The starting design is an 84-residue minibinder set against a DUF3368 domain-containing protein from Betaproteobacteria.

Target: MSLTTSARIVVADAGPLIALGRLDALHLLPALFAEIQVTATVLAECAARPGFIDAQRIEQAVRDGWLKPCVEQFERPSGRLDPGEASAIARALEIEAGLLLDDRAAVVYARALGLKVIGTLGLLVLAKRRGKIERVAPLIEELQRGGHFLGPLAVQAALLAAGEEII

Starting design: RRRRLRRIIRRLARELRNGERSPVEVLRILARILRRSGGWKWDEPPWPDDDSDDGFLGWLVWIVLSGEISNEEDLIEYFRRFVA

The predicted pose of the binder on its target:
């Protein structure tokens, strides 16, 4: 299971793509995973504010060929998930892929289905441990300045896991 | 070593219930314990069936990162399962 993280196909939700786009850190995805898929529904969510730099960077990742749009056929999951989240989970089930997903309710639901899930903070910690970035803390601070909500406990866990805690 | 960790976890759960300690303070205490034990691997989430002290702490950190544990009630429930 753990031997093949870098060989894993991952389906990305909009939240993490937008966060990484704001950080100019989308390149971490192909550095960590073998293939990154995105549903048409999620891409539409990412493009909702086309003048924003994250939207432009996500579009460029698609044009560069590594962020791969997929043809989605999915049944709506029961519950109150956003359409993007539902489409990403459905795709990941179809091809037995991992998920890049931040929303708590969606994460709990996906894990109950047996899917492997990583969020934005977990991705940054993994990137540091794989030598792809030097520090997690400045990226977290940049997300917070940009208005991205990050739970205080999750931030502390990320700093602790990254070895960047001030204790 | 396992008995010592269980005793610490019981105390932390009580302090959380009583409002004597915040979730952030609890994570700091557990991080110190984990740092002394020699670390864990972060390449994949450890699964809950890893019976070691590092497995328990590593899984806790991972599920806090995902937002599955976000407040003191969630922490208390996780601790309860460990000490039962």
């Amino acid at each position: 299971m753990s031997l093949t993280t870098s060989a894993r196909i991952v389906v990305a939700d909009a939240g993490p793509l937008i966060a990484l786009g704001r950080l100019d850190a989308l390149h971490l995805l192909p550095a960590l995973f073998a293939e990154i898929q995105v549903t048409a529904t999620v891409l539409a969510e990412c493009a909702a504010r086309p003048g924003f730099i994250d939207a432009q960077r996500i579009e460029q990742a698609v044009r560069d060929g590594w962020l791969k749009p997929c043809v989605e056929q999915f049944e709506r999951p029961s519950g109150r998930l956003d359409p993007g989240e539902a489409s990403a989970i459905a795709r990941a089930l179809e091809i037995e892929a991992g998920l890049l997903l931040d929303d708590r309710a969606a994460v709990v639901y996906a894990r109950a289905l047996g899917l492997k899930v990583i969020g934005t903070l977990g991705l940054l910690v993994l990137a540091k441990r794989r030598g792809k970035i030097e520090r997690v803390a400045p990226l977290i601070e940049e997300l917070q300045r940009g208005g991205h909500f990050l739970g205080p406990l999750a931030v502390q866990a990320a700093l602790l896991a990254a070895g960047e805690e001030i204790i | 070593r396992r008995r010592r960790l269980r005793r610490i976890i019981r105390r932390l759960a009580r302090e959380l219930r009583n409002g004597e300690r915040s979730p952030v303070e609890v994570l700091r205490i557990l991080a110190r314990i984990l740092r002394r034990s020699g670390g864990w691997k972060w390449d994949e989430p450890p699964w809950p069936d890893d019976d070691s002290d590092d497995g328990f702490l590593g899984w806790l950190v991972w599920i806090v990162l995902s937002g599955e544990i976000s407040n003191e009630e969630d922490l208390i429930e996780y601790f309860r399962r460990f000490v039962a």

All structures and binding outcomes here come from computation, and none is measured. The binder's second and third helices lay Pro23, Val24, Leu27, Val64 and Leu65 against a largely nonpolar helical stretch of the target, from Leu153 to Ala158. A binder loop rests Trp42 beside target Val125, Arg129 and Ala161, while binder Glu68 and Asp74 form salt bridges with target Arg111 and Arg104, respectively. Each candidate is compared with the parent, the best design up to that point.

Is a candidate with V24Q and W42Q going to bind the target worse? Yes, worse, by prediction. In the parent, Val24 on the second helix packs against target Gln156, and Trp42 covers target Val125, Arg129 and Ala161. With polar glutamines at both positions, the candidate finds no reliable placement. Lost nonpolar surface may contribute, but the effects of the edits cannot be separated.

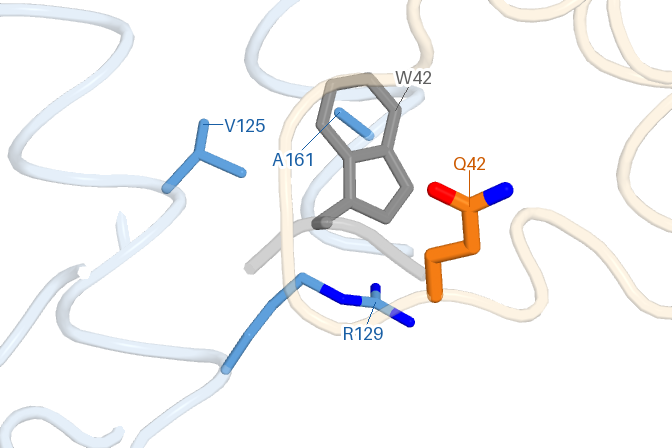
W42Q, overlaid on the parent's pose near target Val125, Arg129 and Ala161, with the old side chain gray, the new one orange and target residues blue. The close-ups each come from a single predicted structure, whose polar contacts are dashed; the text follows the consensus of the predictions, so the two can differ.

Suppose V61K were present. Would this binder become a poorer binder of the target? Yes, a poorer one is predicted. Val61, on the third helix, only grazes target Ala157 and Ala161, yet with lysine the complex cannot be modelled confidently. A long, charged side chain probably fits badly beside these alanines, which offer nothing to balance its charge.

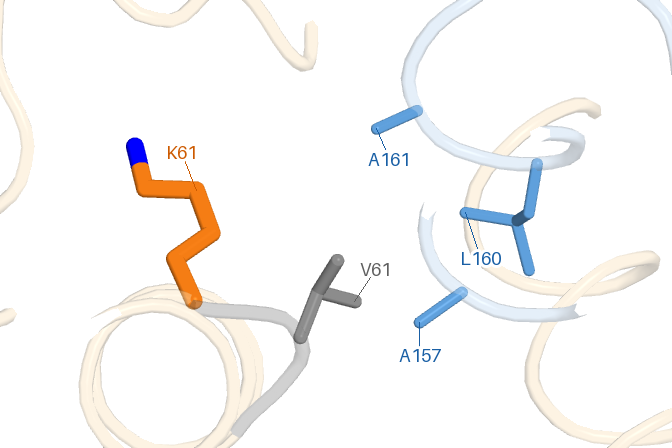
V61K, overlaid on the parent's pose near target Ala157, Leu160 and Ala161.

Does E44M favor or disfavor binding to the target? It disfavors binding in the prediction. The binder's loop residue Glu44 merely brushes target Ser2, Thr4 and Thr5, and the methionine candidate has no dependable pose. Such faint contacts do not explain the loss, though a carboxylate may suit these hydroxyl-bearing neighbors better than a nonpolar chain.

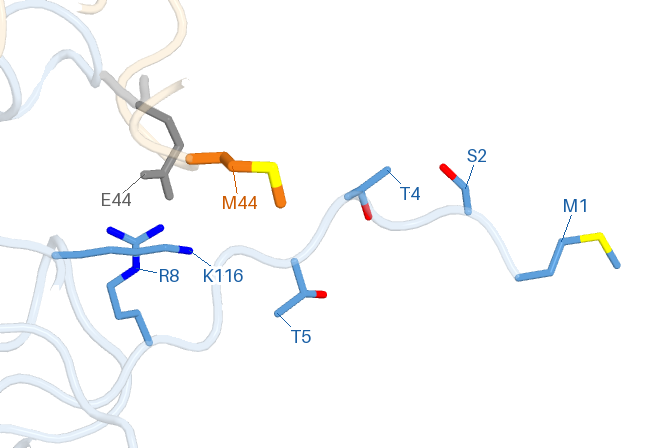
E44M beside target Met1, Ser2, Thr4, Thr5, Arg8 and Lys116.

Do L27E, E44V and E68K leave the target bound more firmly than the parent does? No, less firmly, as computed, and the docking becomes uncertain. Leu27 on the second helix packs against target Leu153 and Ala157, so glutamate brings charge to a nonpolar patch. Valine removes the acid near target Thr4 and Thr5. Lysine replaces the loop glutamate that pairs with target Arg111, inviting repulsion. Any of these could be responsible.

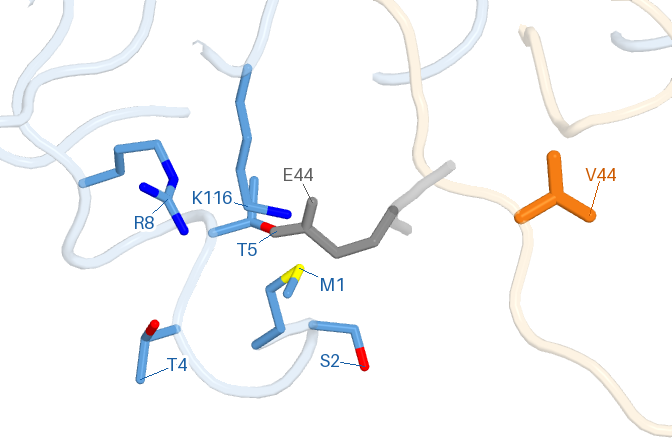
E44V, overlaid on the parent's pose near target Ser2, Thr4 and Thr5.

Does combining R35D with L65F improve or worsen binding? The prediction is that it worsens it. Arg35, on the second helix, has no lasting contact with the target, whereas Leu65, on the third, sits against target Ala157 and Ala158. The candidate yields no trustworthy pose. The phenyl ring may be too bulky there, but the charge reversal at position 35 could also matter.

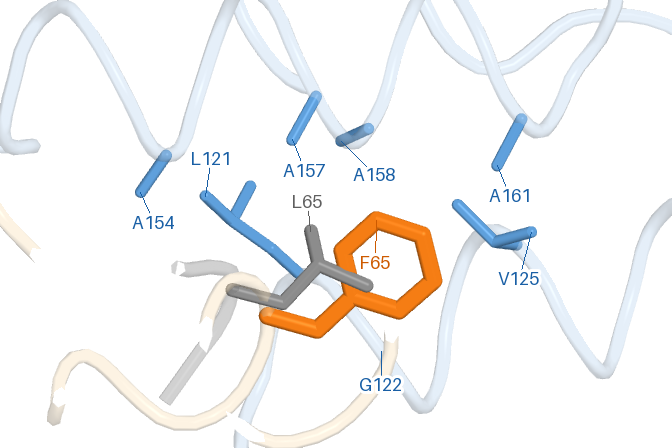
L65F among target Leu121, Gly122, Val125, Ala154, Ala157, Ala158 and Ala161.

Which better describes the L65I candidate, a stronger binder than the parent or a weaker one? A far stronger predicted binder. Isoleucine keeps leucine's packing on target Ala157 and Ala158 and also reaches Leu121, although binder Ser66 loses its hydrogen bond to target Arg111. The two side chains are equal in size and similarly nonpolar, so the gain likely comes from shape, with isoleucine branching closer to the backbone. This candidate becomes the parent.

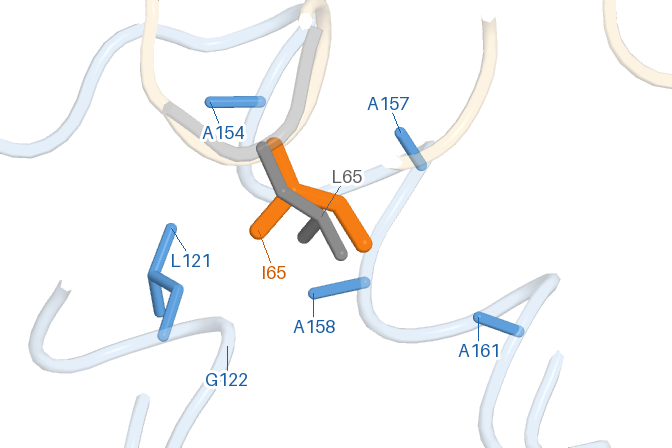
L65I near target Leu121, Ala157 and Ala158.

Is the candidate carrying P45I and I65Y going to bind worse? Yes, far worse, the prediction says, with no convincing pose. Pro45 makes only glancing contact with target Ile118, but replacing it may loosen the binder's loop. Tyrosine puts a large ring and a hydroxyl where Ile65 fits against target Leu121, Ala157 and Ala158. Crowding is plausible, though neither edit is tested alone.

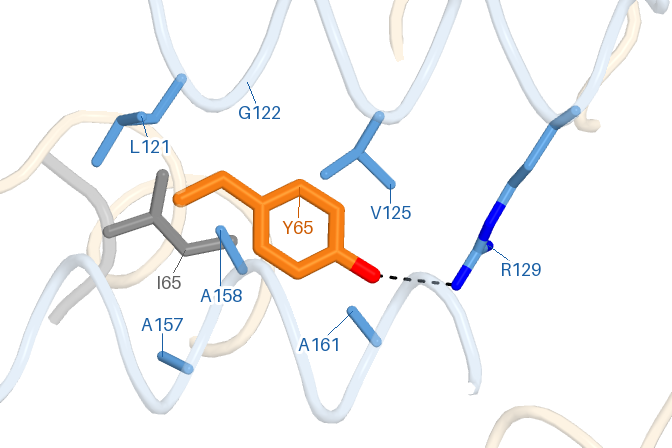
I65Y near target Leu121, Gly122, Val125, Arg129, Ala157, Ala158 and Ala161.

Suppose W47D and V64T were present. Would the binder become a poorer one? No, it is predicted to be a far better one. The loop's Trp47 lies against target Leu3 and Lys116, while its aspartate replacement makes no persistent contact. On the third helix, threonine resembles valine in shape and preserves the packing on target Leu153 and Ala157. Binder Asp43 now packs against target Arg129, so the loop may settle differently, but the contacts do not account for so large a gain. Both edits are carried forward.

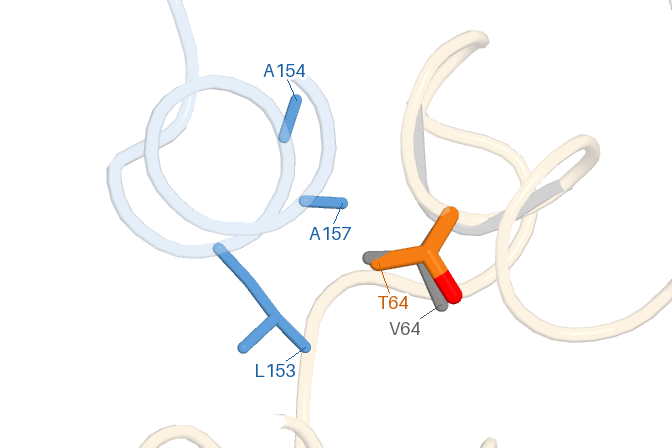
V64T beside target Leu153, Ala154 and Ala157.

Do V24F, R28W and T64N together favor or disfavor binding? They strongly disfavor predicted binding, and no clear pose emerges. On the second helix, Val24 packs on target Gln156, and Arg28 skims Gln156 and Leu160, so large rings at both positions may hold the helix away. Asparagine also gives up the branched shape that valine and threonine each present to target Leu153 and Ala157. Which edit matters most is unresolved.

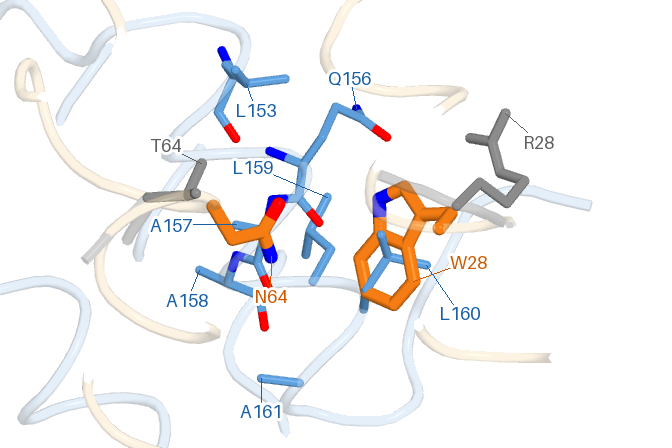
R28W and T64N, overlaid on the parent's pose near target Leu153, Gln156, Ala157 and Leu160.

With W42F, D43M and E68N, is the target held more firmly than by the parent? No, much less firmly in the model. Phe42 retains tryptophan's contact with target Ala161 but not with Arg129. Met43 still packs on Arg129, without the backbone hydrogen bond that Asp43 makes to target Arg130. The shorter, neutral Asn68 only packs on target Arg104, losing glutamate's backbone hydrogen bond there, its packing on Val107 and Arg111, and its salt bridge to Arg111. Binder Asp74 also loses its salt bridge to Arg104. Weaker pairing with the arginines is a likely contributor.

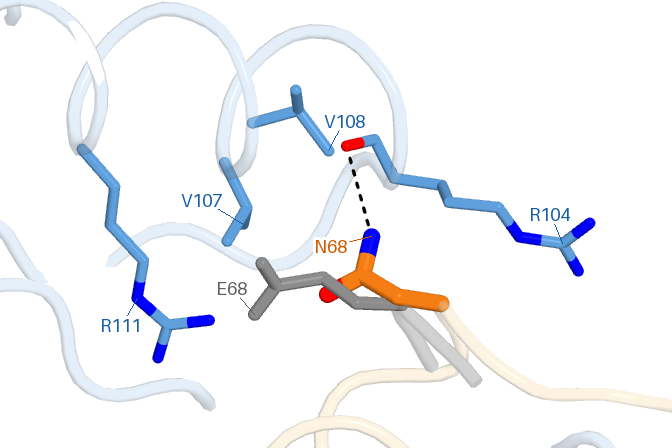
E68N facing target Arg104, Val107, Val108 and Arg111.

Can you tell whether E68Q with N71V improves or worsens binding? It worsens predicted binding greatly. Gln68 keeps the backbone hydrogen bond to target Arg104 and packs on Val107 and Val108, but its link to Arg111 is a hydrogen bond where glutamate has a salt bridge. In the same loop, Asn71 lightly touches target Leu153, and valine makes no regular contact. Since glutamine keeps glutamate's length, the missing charge is suspect, although N71V may share the responsibility.

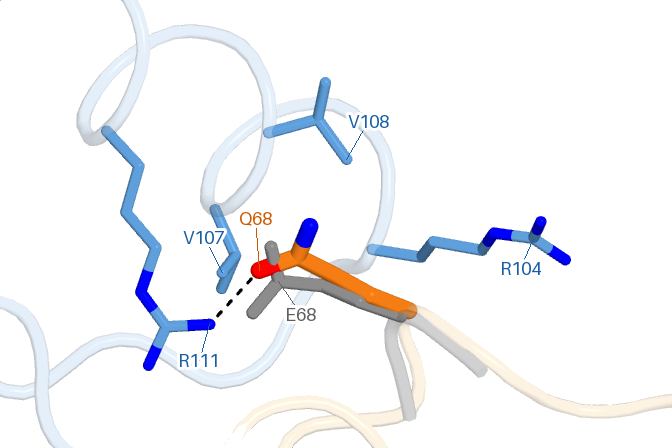
E68Q facing target Arg104, Val107, Val108 and Arg111.

Is a candidate with S22T, A31V and Y78H a stronger binder than the parent, or a weaker one? A stronger one, as predicted. Loop position 22 and fourth-helix position 78 have no sustained target contact before or after. On the second helix, Val31 packs against target Leu160 as alanine does, but with more nonpolar surface to offer. Elsewhere, binder Glu44 gains a hydrogen bond to the backbone of target Thr5, and binder Pro45 packs on Thr5 and Leu126. No single edit can claim the gain, and all three enter the parent.

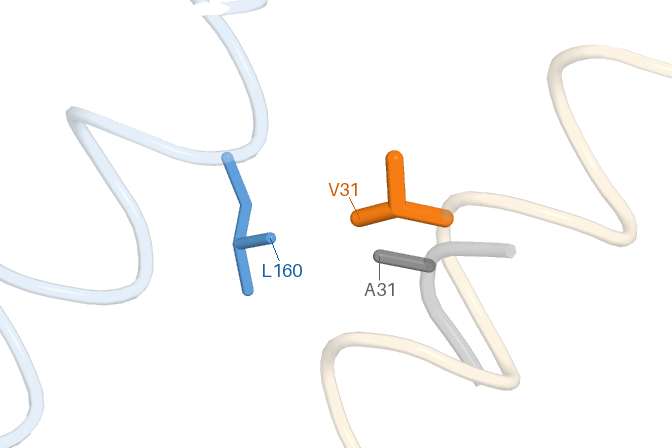
A31V beside target Leu160.

Is the S70A candidate going to bind worse? No, it is expected to bind about equally. In this parent, the loop's Ser70 just brushes target Arg104 and Leu153, and alanine does the same. The hydroxyl seems to add little here, even though it hydrogen-bonds to Arg104 in the starting design. The parent keeps its serine.

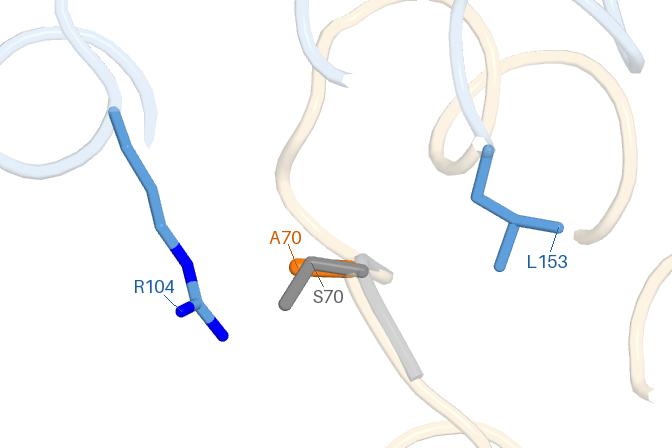
S70A near target Arg104 and Leu153.

Suppose W59A, I65F and S70I were present. Would this be a poorer binder? Yes, a far poorer one by computation. Alanine removes the packing of third-helix Trp59 on target Arg111, while Ile70 packs on Arg104, which serine only grazes. Phe65 keeps target Ala157 and Ala158 but trades Leu121 for Gly122 and Ala161. Binder Trp42 and Glu68 pick up target Val125 and Val108, respectively, yet binder Val31 leaves Leu160 and Glu44 leaves Thr4 and Thr5. The ring may be shifting the whole fit, though losing Trp59 could matter as much.

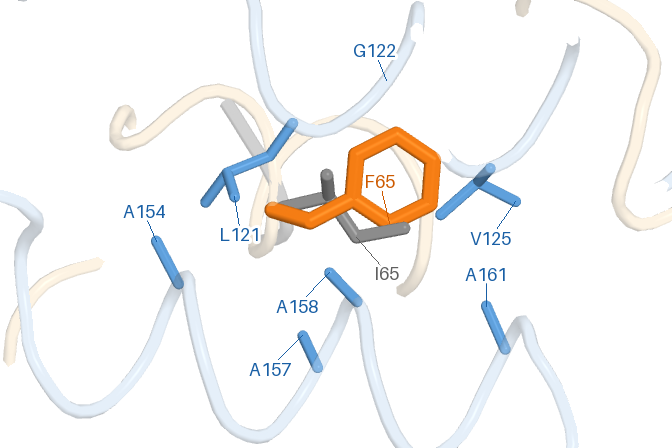
I65F among target Leu121, Gly122, Ala157, Ala158 and Ala161.

Does the combination of L27M, I65K and E68L favor or disfavor binding? It heavily disfavors it in the prediction, leaving the pose undetermined. Methionine is a fairly mild substitute for Leu27 against target Leu153 and Ala157. Lysine, however, brings charge to the nonpolar site at target Leu121, Ala157 and Ala158, and leucine cannot form Glu68's salt bridge with target Arg111. These two mismatches are the likelier causes, though neither is isolated.

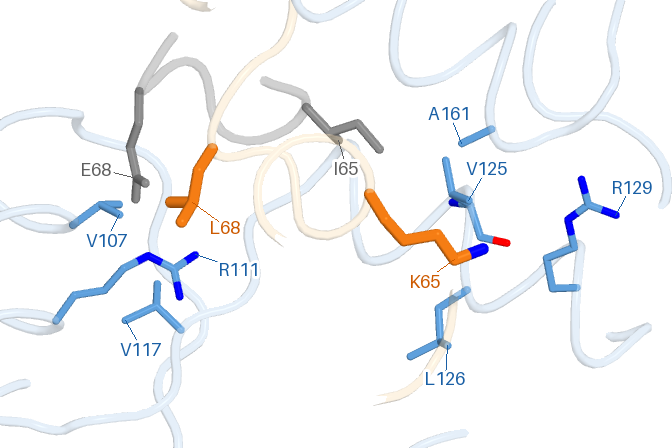
I65K and E68L, overlaid on the parent's pose near target Val107, Arg111, Val125 and Arg129.

Do R35F, L60V and D74E leave the target bound more firmly? No, just about as firmly, the calculation suggests. Phe35 makes light contact with target Arg129, Leu160 and Ala161, where arginine has no steady partner. Position 60 on the third helix stays clear of the target either way, and Glu74 on the fourth preserves aspartate's salt bridge to target Arg104. Binder Glu44 loses its bonds to target Thr5 and Arg130, and Pro45 leaves Thr5. Small gains and losses may cancel, and the parent is unchanged.

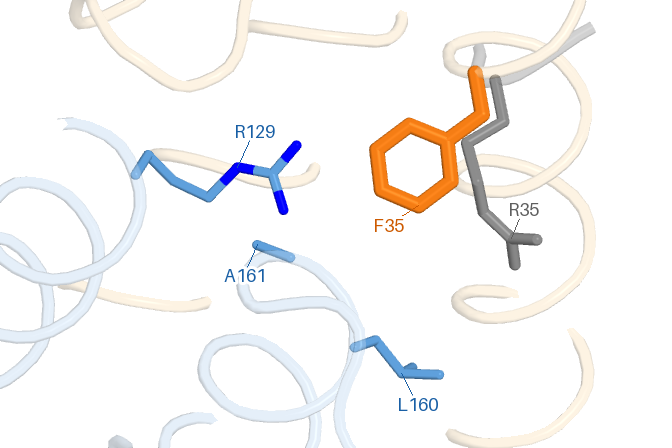
R35F near target Arg129, Leu160 and Ala161.

Does W42G improve or worsen binding? Neither, since it looks neutral in the prediction. Trp42 packs on target Arg129 and Ala161, whereas glycine scarcely reaches Val125, Leu126 and Arg129. Neighbors appear to compensate: binder Trp40 now packs on Ala161, and Lys41 makes a backbone hydrogen bond to Arg129. Binder Glu44 and Pro45 let go of target Thr5, and Glu44 also of Arg130. This loop can evidently do without Trp42, but the edit is not adopted.

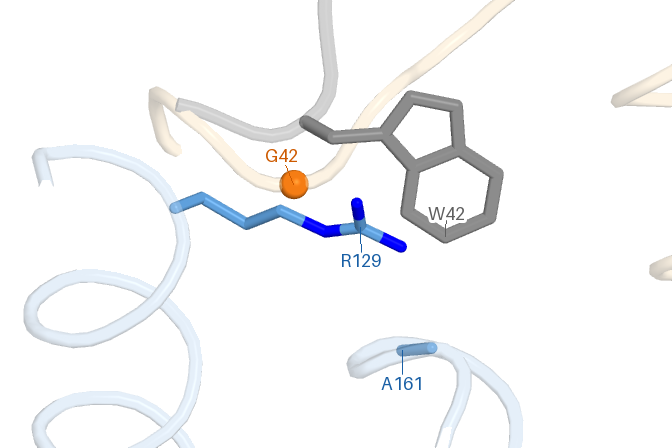
W42G beside target Arg129 and Ala161.

The best design overall carries S22T, A31V, W47D, V64T, L65I and Y78H. It has a confidently modelled interface and is predicted to bind far better than the starting design.

Final design: RRRRLRRIIRRLARELRNGERTPVEVLRILVRILRRSGGWKWDEPPDPDDDSDDGFLGWLVWITISGEISNEEDLIEHFRRFVA

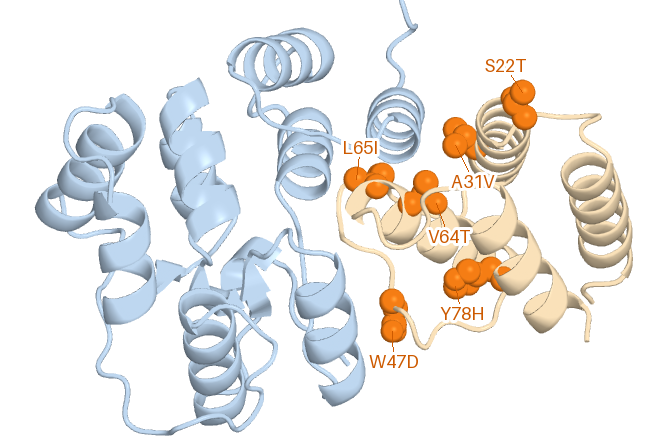
The final complex, with the target pale blue, the binder pale orange and side chains that differ from the start as orange spheres.

The predictions favor compact, mostly nonpolar side chains against the target helix from Leu153 to Ala161. The clearest preference is isoleucine at binder position 65, which also reaches target Leu121. Around it, Pro23, Val24, Leu27, Val31 and Thr64 supply the packing, with Trp62 on target Ile118 and Gly122. Lysine at 61 is disfavored, as is every candidate with a ring or a charge at 65, although those all carry other edits.

At the target's arginines, the predictions favor acids: Glu68 for Arg111, with Trp59 packed alongside, and aspartate or glutamate at 74 for Arg104. Every combination that replaces Glu68 fares worse. In the long loop, glutamate is preferred to methionine at 44, and it pairs with target Thr5 and Arg130 in the final design, while position 42 tolerates glycine and position 70 tolerates alanine. The main things to avoid appear to be added bulk or charge on the alanine-rich patch and loss of the acids facing the arginines.